# An antibody Fv against an AtuA-like ferredoxin-fold domain

Target, an AtuA-like ferredoxin-fold domain-containing protein: MSDVLLCDYAHARAGDKGNILSVAVFAYDPEHYAWLARELTVERVAGCLAHRRIGTVRRFELPNLSGLNFVVENALEGGVNASPGIDRHGKSLSYALLDLRLPAPS

Starting Fv: VH: EVQLLESGGDLIQPGGSLRLSCAASGVTLSDYALSWVRQAPGKGLEWVSIILLGGNTKYADSVKGRFTISRDNSKNTLYLQMHSLRAEDTAVYYCARVGEGNELDVWGKGTTVTVSS VL: DIVMTQSPSFLSASVGDRVTITCRASQGIENLLAWYQQKPGKAPKLLIQAASTLQSGVPSRFSGSGSGTEFTLTISSLQPEDFATYYCQQGLKVRLTFGQGTKVEIK

In silico complex, binder last:
């Protein structure tokens, strides 16, 4: 049926620790966590970020916070600062994810 | 130094149209979400619209269907196209850069829209 | 939409006073609250993000606290340049909302 926009169901924030980027996504409503975990896959996130020359994306579940944390390894040695146009805290990554369209929750 | 400068505010009759512009310097607007906020004379701040990096937009109910937020990355400029203007749209309009926690960390000086017959 | 309610709407104080402004959200917003200062004829200025993080260049007499639904802005020793209107704003949802404002005037 219809897709929905992630920003209507979740908020996201990005950060870095050394040469690793992280993007955490939290459902506004805990009842939507199962849907979020089902739909916001590593494949979707990697696809969303493909143009940024990223390495491996790994996902960690934070069910107590109704959230998911994505750890993004840069394909280039030296970390996130080798990627022009992205600030040090990865702000554009969180907003890129918030633009994702996902199948609506049931 | 990051600067935002609005233009296009004017005196206009009800039902009219205006396009506001917000020119940026010292920053690449395509890296950020951007917002318009307005303030009617003697009143508080009212959020108007936001545009996300991928082009998805949200609007306050009071303007939805009448206003369109957009940007031209080649000109590093944000726009607010306003149609079917009403007296209650009279305000100073600010453009603002949206930070990580959705705080508005850079504001323009504002441009004044007056809707009067 | 998340409704932000400030208290008081109006506050009269003397130079040197400790001033506290309260902001209440209609639902939990974690620590995603910003405070702005606006002087007459000027654009708002961001003072505090994430409930308690002071922006560069903002005097240390300003502080913020709170989480969830209740937040405060405190000016520890009011100065003449602090007479202004203060707004809170929630940052949990991209449909942003502001409190109605608190005007701080000299007594």
């Amino acid at each position: 049926m219809s897709d929905v926009l992630l920003c209507d169901y979740a908020h996201a924030r990005a950060g870095d620790k050394g040469n690793i980027l992280s993007v955490a996504v939290f459902a506004y409503d805990p009842e939507h966590y199962a849907w979020l975990a089902r739909e916001l896959t590593v494949e979707r996130v990697a696809g969303c970020l493909a143009h940024r020359r990223i390495g491996t994306v790994r996902r960690f579940e934070l069910p107590n916070l109704s959230g998911l944390n994505f750890v993004v390894e840069n394909a280039l040695e030296g970390g996130v600062n080798a990627s022009p146009g992205i600030d040090r805290h990865g702000k554009s990554l969180s907003y890129a994810l918030l633009d994702l369209r996902l199948p609506a929750p049931s | 130094e990051v600067q935002l400068l609005e233009s296009g505010g004017d005196l206009i009759q009800p039902g009219g149209s205006l396009r506001l512009s917000c020119a940026a310097s010292g920053v690449t607007l395509s890296d950020y979400a951007l917002s318009w906020v307005r303030q009617a004379p003697g009143k508080g701040l009212e959020w108007v619209s936001i545009i996300l990096l991928g082009g998805n937009t949200k609007y306050a109910d009071s303007v939805k269907g009448r206003f369109t937020i957009s940007r031209d990355n080649s000109k590093n400029t944000l726009y607010l196209q306003m149609h079917s203007l009403r007296a209650e749209d009279t305000a100073v309009y600010y453009c603002a850069r949206v930070g990580e926690g959705n705080e508005l960390d850079v504001w323009g000086k504002g441009t004044t829209v007056t809707v009067s017959s | 939409d998340i409704v932000m309610t400030q208290s008081p709407s109006f506050l009269s104080a003397s130079v040197g006073d400790r001033v506290t402004i309260t902001c209440r959200a209609s639902q939990g917003i974690e620590n995603l609250l910003a405070w702005y200062q606006q002087k007459p004829g000027k654009a708002p200025k961001l003072l505090i993000q994430a409930a308690s993080t002071l922006q560069s260049g903002v005097p240390s007499r300003f502080s913020g606290s709170g989480s969830g639904t209740e937040f405060t802005l405190t000016i520890s020793s009011l100065q003449p340049e602090d007479f202004a209107t203060y707004y809170c704003q929630q940052g949990l949802k991209v449909r942003l909302t502001f409190g109605q404002g608190t005007k701080v005037e000299i007594k």

The prefixes H: and L: mark the binder's heavy and light chains, and unprefixed residues belong to the target. Numbering runs sequentially along each chain, without an antibody numbering scheme.

The site includes a helical stretch carrying Ser94, Tyr95 and Asp99, a strand carrying His11, Arg13 and Ala14, and loop residues such as Tyr28 and Lys91. Leu5, Cys7, Asp8 and Arg101 also face the binder. In the starting design, CDR-H2 lies around Asp99, CDR-H3 reaches Arg13 and Lys91, and the light chain meets His11 and Tyr28.

All structures here are modeled, so every effect on binding is a prediction, not a measurement. Each trial is built on and compared with the template, the best design up to that point.

## CDR-H3 and CDR-H2 at Arg13 and Asp99

Trial 1 makes the mutation H:p.Glu100Trp. The CDR-H3 glutamate packs against Arg13 and Lys91 and hydrogen-bonds to Ser94 and the backbone of Ala14. In this variant, predicted recognition of the target is poorer. The complex cannot be modeled reliably, so the new contacts are unknown. A bulky indole probably suits this polar, positively charged patch less well than a carboxylate does.

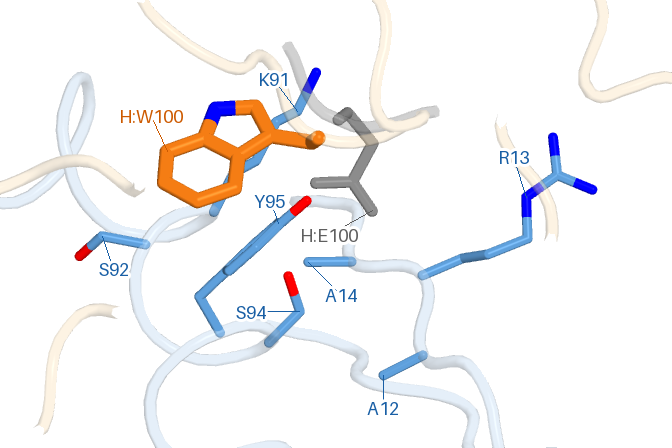
H:p.Glu100Trp near Arg13, Ala14 and Lys91, with the old side chain gray, the new one orange and target residues blue. Throughout, dashed lines are the polar contacts of just the one model drawn; the description keeps to bonds found in a majority of the models.

Trial 2 tests H:p.Asn56Leu in CDR-H2, where the asparagine rests on Leu5 and hydrogen-bonds to Asp99 and Arg101. Given this mutation, the variant is expected to fall short of the template in binding. No dependable binding geometry emerges. Leucine is similar in size but lacks the amide, so the loss of those hydrogen bonds is a likely cause.

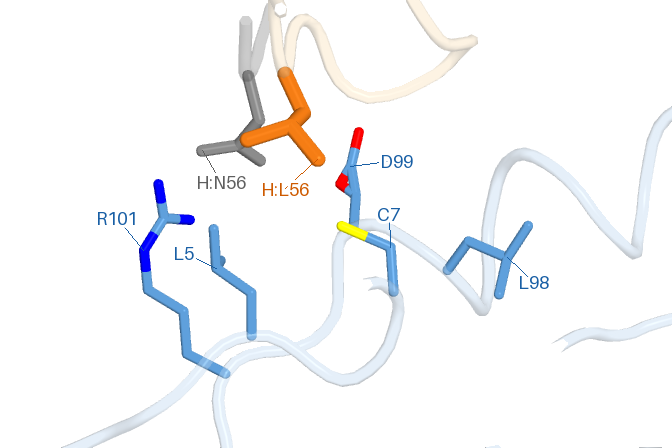
H:p.Asn56Leu with Leu5, Asp99 and Arg101.

Trial 3 combines H:p.Gly54Asn with H:p.Asn56Thr. The glycine's backbone bonds to Asp99, as does the asparagine's side chain, which also reaches Arg101. Predicted affinity stands below that of the template. The binder's placement is uncertain, and neither mutation can be blamed alone, although threonine may be too short to bridge Asp99 and Arg101.

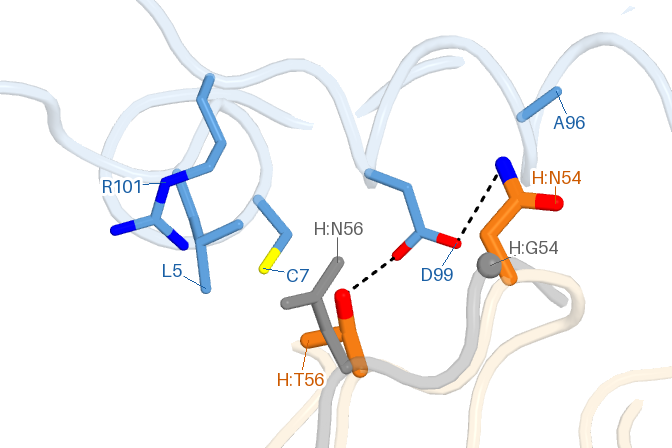
H:p.Gly54Asn and H:p.Asn56Thr with Leu5, Asp99 and Arg101.

Trial 4 replaces the same bridging asparagine through H:p.Asn56Arg. If this mutation is applied, binding is predicted to go down. Again the model settles on no trustworthy arrangement. Arginine could pair with Asp99, but it is long and might repel Arg101. The position seems to need a compact group that both donates and accepts hydrogen bonds.

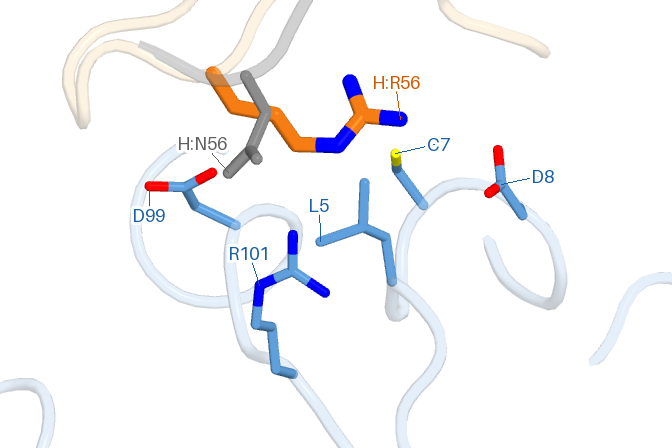
H:p.Asn56Arg with Leu5, Asp99 and Arg101.

Trial 5 pairs H:p.Glu100Gln with L:p.Lys93Leu. The glutamate lies against Arg13 and Lys91, while the CDR-L3 lysine leans on Tyr28. Modeled recognition of the target is poorer in this variant, and its contacts cannot be read with confidence. Removing a negative charge beside basic residues is a plausible cause, but the light-chain mutation may contribute.

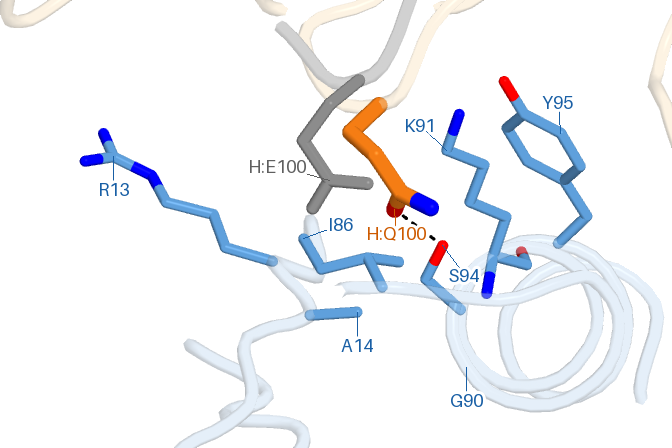
H:p.Glu100Gln with Arg13, Ala14, Lys91 and Ser94.

Trial 6 introduces H:p.Gly99Glu and H:p.Glu100Asp. The glycine offers a backbone hydrogen bond to Tyr95, and the glutamate bonds to Ala14 and Ser94. Given both mutations, the variant is expected to surpass the template, and it becomes the new one.

H:Glu99 keeps the backbone bond and forms a salt bridge with Lys91. H:Asp100 retains the bonds to Ala14 and Ser94 and forms a salt bridge with Arg13. Giving each basic residue its own acidic partner probably helps, though the credit cannot be divided.

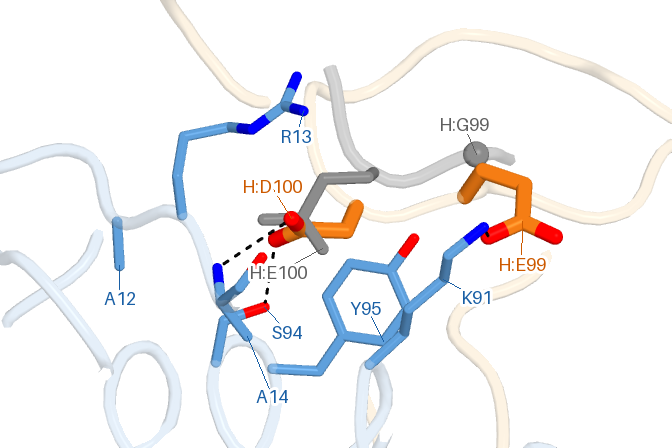
H:p.Gly99Glu and H:p.Glu100Asp with Arg13, Ala14, Lys91 and Ser94.

Trial 7 makes H:p.Gly54Arg, at a position that meets Asp99 only through its backbone. Predicted affinity stands above that of the template, so the mutation is carried forward. Arginine preserves that bond, packs on Asp99 and hydrogen-bonds to the backbones of Ala96 and Asp99. The backbone of neighboring H:Leu53 also gains a bond to Asp99. A long hydrogen-bond donor appears well suited to the carbonyls of this helix.

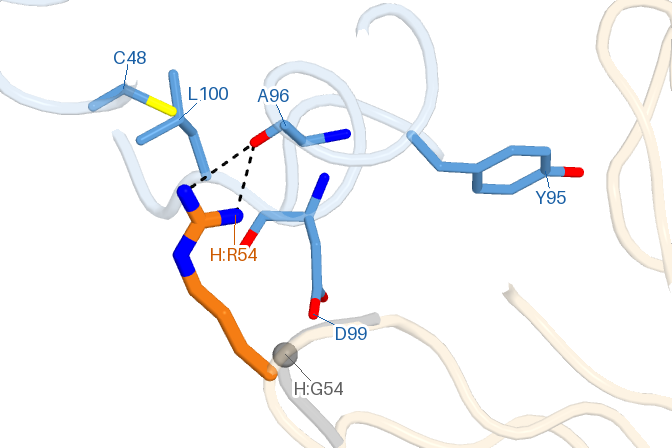
H:p.Gly54Arg with Ala96, Asp99 and Leu100.

## Packing around Tyr95 and His11

Trial 8 tests H:p.Val98Met in CDR-H3, where valine packs against Tyr95. With this mutation, binding is predicted to go up, and methionine joins the template. Its partner is still Tyr95, so the contacts alone do not explain the gain. The longer, flexible side chain may fit the ring more closely.

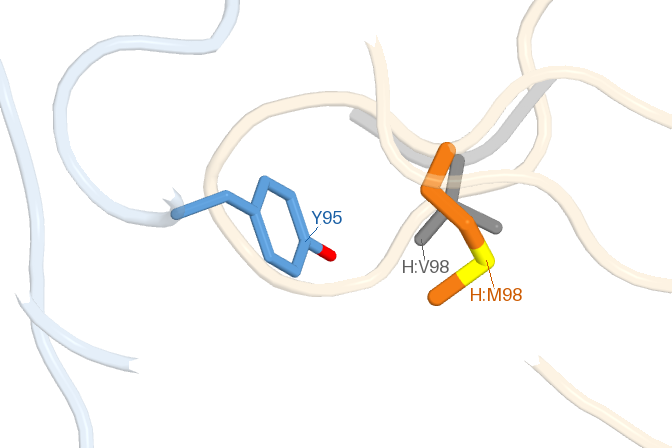
H:p.Val98Met beside Tyr95.

Trial 9 combines H:p.Leu52Phe with L:p.Leu32Tyr. The CDR-H2 leucine now touches Tyr95 and Asp99, and the CDR-L1 leucine touches His11 and Arg13. In this variant, predicted recognition is better, and both mutations are kept.

H:Phe52 adds packing on Cys7, while L:Tyr32 retains the leucine's contacts and hydrogen-bonds to His11. Elsewhere, L:Glu30 loses its bond to His11, and H:Arg54 gains a salt bridge with Asp99 and contact with Leu100. The aromatic rings may fill the interface more fully, but neither is tested alone.

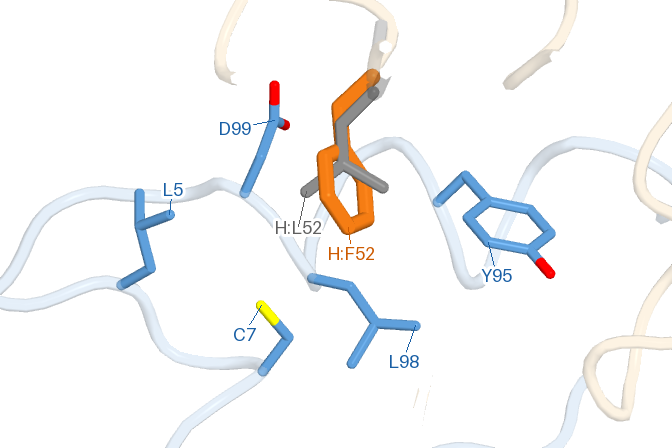
H:p.Leu52Phe with Cys7, Tyr95 and Asp99.

## The rim near Lys91, Arg13 and Tyr28

Trial 10 makes H:p.Tyr32Trp in CDR-H1, where tyrosine only grazes Lys91. The variant is expected to roughly equal the template in binding, and it is not adopted. Tryptophan spreads over Asp87, Lys91 and Ser92. Covering these polar residues may cost about as much in lost hydration as it earns in packing.

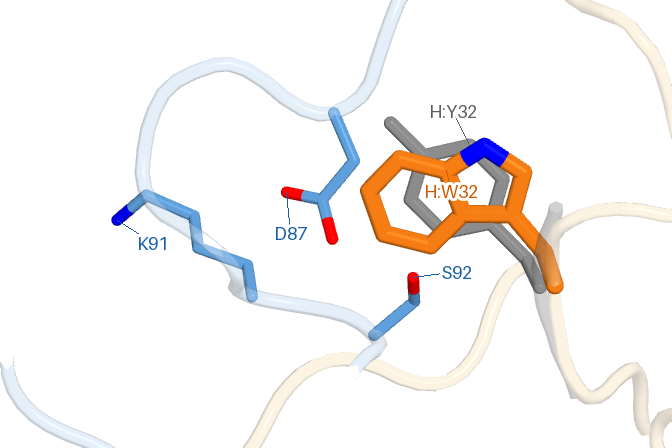
H:p.Tyr32Trp with Asp87, Lys91 and Ser92.

Trial 11 tests L:p.Ala50Ser in CDR-L2, where alanine has marginal contact with Arg13. Predicted affinity stands about level with that of the template, which keeps alanine. Serine does hydrogen-bond to Arg13, but the new bond may merely replace one with water.

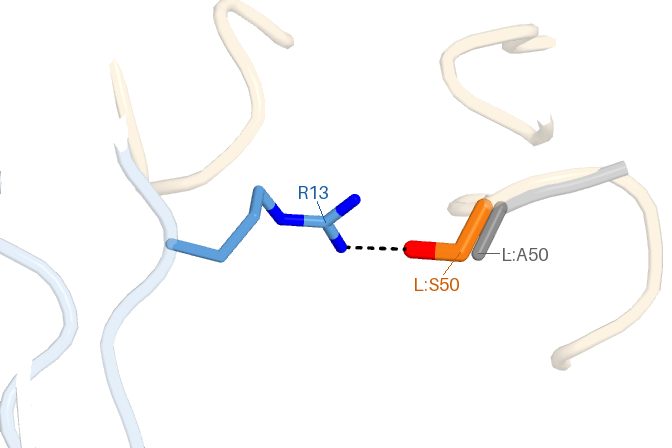
L:p.Ala50Ser beside Arg13.

Trial 12 joins H:p.Tyr32Trp to L:p.Leu92Tyr. The heavy-chain tyrosine skims Lys91, while the CDR-L3 leucine packs on His11 and Tyr28 and bonds to Tyr28 through its backbone. If both mutations are applied, binding is predicted to stay essentially flat, and the template is unchanged. Tryptophan repeats its earlier contacts, and L:Tyr92 reproduces those of leucine. Since tryptophan alone is neutral, the tyrosine probably adds little either.

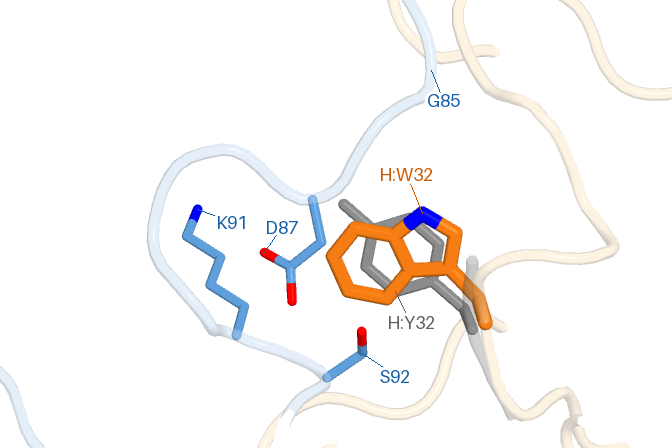
H:p.Tyr32Trp with Asp87, Lys91 and Ser92.

## The heavy-chain loops along the Tyr95 helix

Trial 13 reverses a charge with H:p.Glu99Arg. In the current template, the glutamate packs on Lys91 and its backbone bonds to Tyr95. Predicted recognition is poorer in this variant. Arginine keeps both contacts but brings a positive charge close to Lys91, making repulsion the likely cause. Around Asp99, H:Asn56 also loses a hydrogen bond while the H:Leu53 backbone gains one.

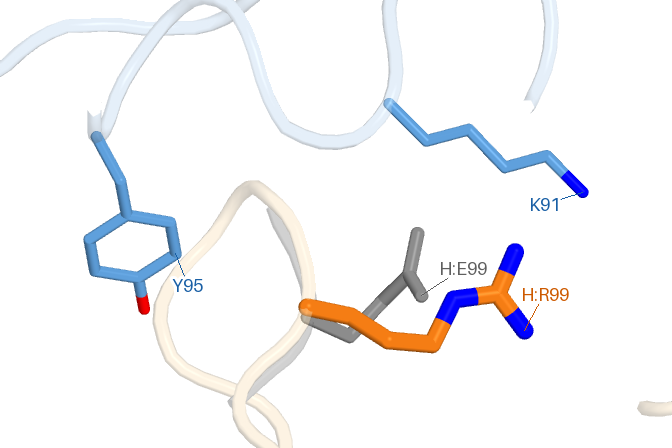
H:p.Glu99Arg with Lys91 and Tyr95.

Trial 14 pairs H:p.Arg54Met with H:p.Gly101Pro. The arginine bonds to the Ala96 backbone, forms a salt bridge with Asp99 and touches Leu100, while the glycine just brushes Arg13. Given these mutations, the variant is expected to fall short of the template.

Methionine keeps only the packing and backbone bond with Asp99. Proline packs on Arg13, and H:Asn102 gains contact with Tyr95. Losing arginine's polar interactions probably hurts, although proline could also strain CDR-H3.

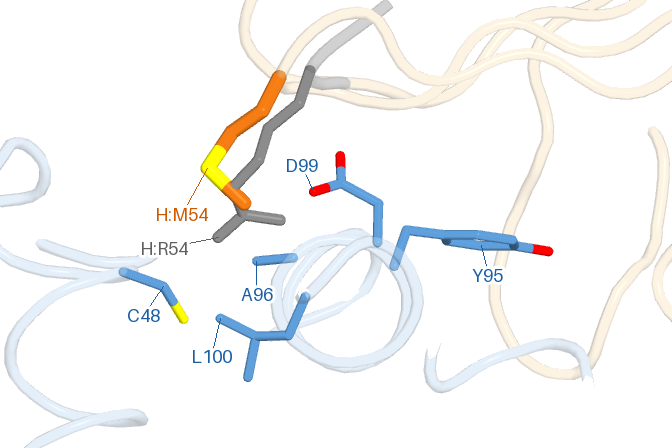
H:p.Arg54Met with Ala96, Asp99 and Leu100.

Trial 15 makes H:p.Leu53Tyr in CDR-H2, where leucine rests on Tyr95. Predicted affinity stands below that of the template. Tyrosine touches Ala96 as well as Tyr95, so no lost contact accounts for the decline. Its rigid ring may fit awkwardly against the helix.

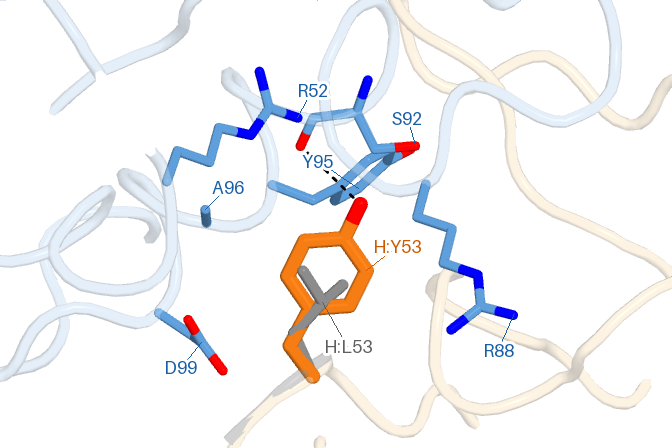
H:p.Leu53Tyr with Tyr95 and Ala96.

Trial 16 tests H:p.Leu34Met at a CDR-H1 position with no persistent target contact. With this mutation, binding is predicted to stay about flat, and leucine remains. Methionine does not engage the target either, which fits a conservative exchange away from the interface.

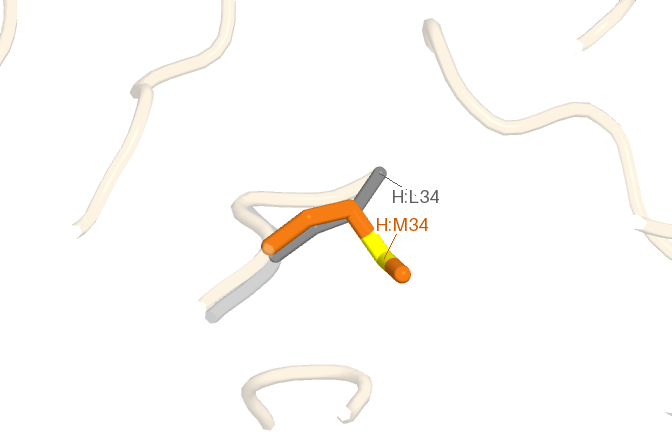
H:p.Leu34Met, with no target residue near enough to be drawn.

## What the target wants from a binder

The best design is the template formed in trial 9. It carries H:p.Leu52Phe, H:p.Gly54Arg, H:p.Val98Met, H:p.Gly99Glu, H:p.Glu100Asp and L:p.Leu32Tyr. It is predicted to bind far better than the starting design, and its interface is modeled with confidence.

Final Fv: VH: EVQLLESGGDLIQPGGSLRLSCAASGVTLSDYALSWVRQAPGKGLEWVSIIFLRGNTKYADSVKGRFTISRDNSKNTLYLQMHSLRAEDTAVYYCARMEDGNELDVWGKGTTVTVSS VL: DIVMTQSPSFLSASVGDRVTITCRASQGIENYLAWYQQKPGKAPKLLIQAASTLQSGVPSRFSGSGSGTEFTLTISSLQPEDFATYYCQQGLKVRLTFGQGTKVEIK

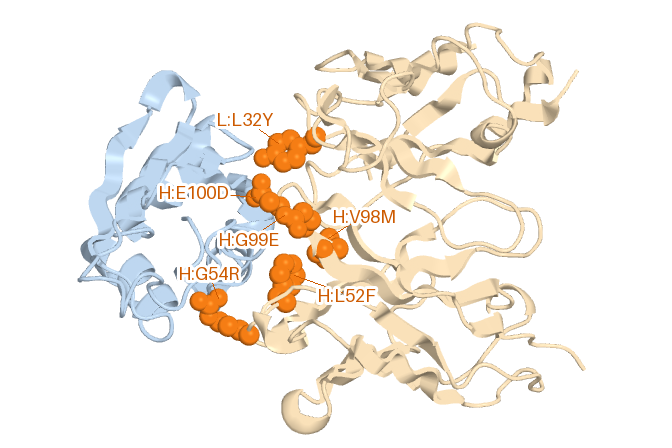
The final complex, with the target pale blue, the binder pale orange and side chains that differ from the start as orange spheres.

The predictions favor acidic residues in CDR-H3, with H:Asp100 facing Arg13 and H:Glu99 beside Lys91. Around Asp99, they favor a long, positive donor at H:54 and asparagine at H:56, whose amide also reaches Arg101. H:Lys58 supplies a salt bridge to Asp8, though it is never varied.

Against Tyr95, the models favor hydrophobic side chains, namely methionine at H:98 and leucine at H:53. Phenylalanine at H:52 and tyrosine at L:32, which bonds to His11, are favored as a pair.

The predictions argue against replacing H:Asn56, removing the acid at H:100, placing arginine at H:99 or putting tyrosine at H:53. Extra rim contacts from H:32 or L:50 bring no clear predicted benefit, so matching charge and shape along the Tyr95 helix and beside Arg13 appears to matter more than enlarging the interface.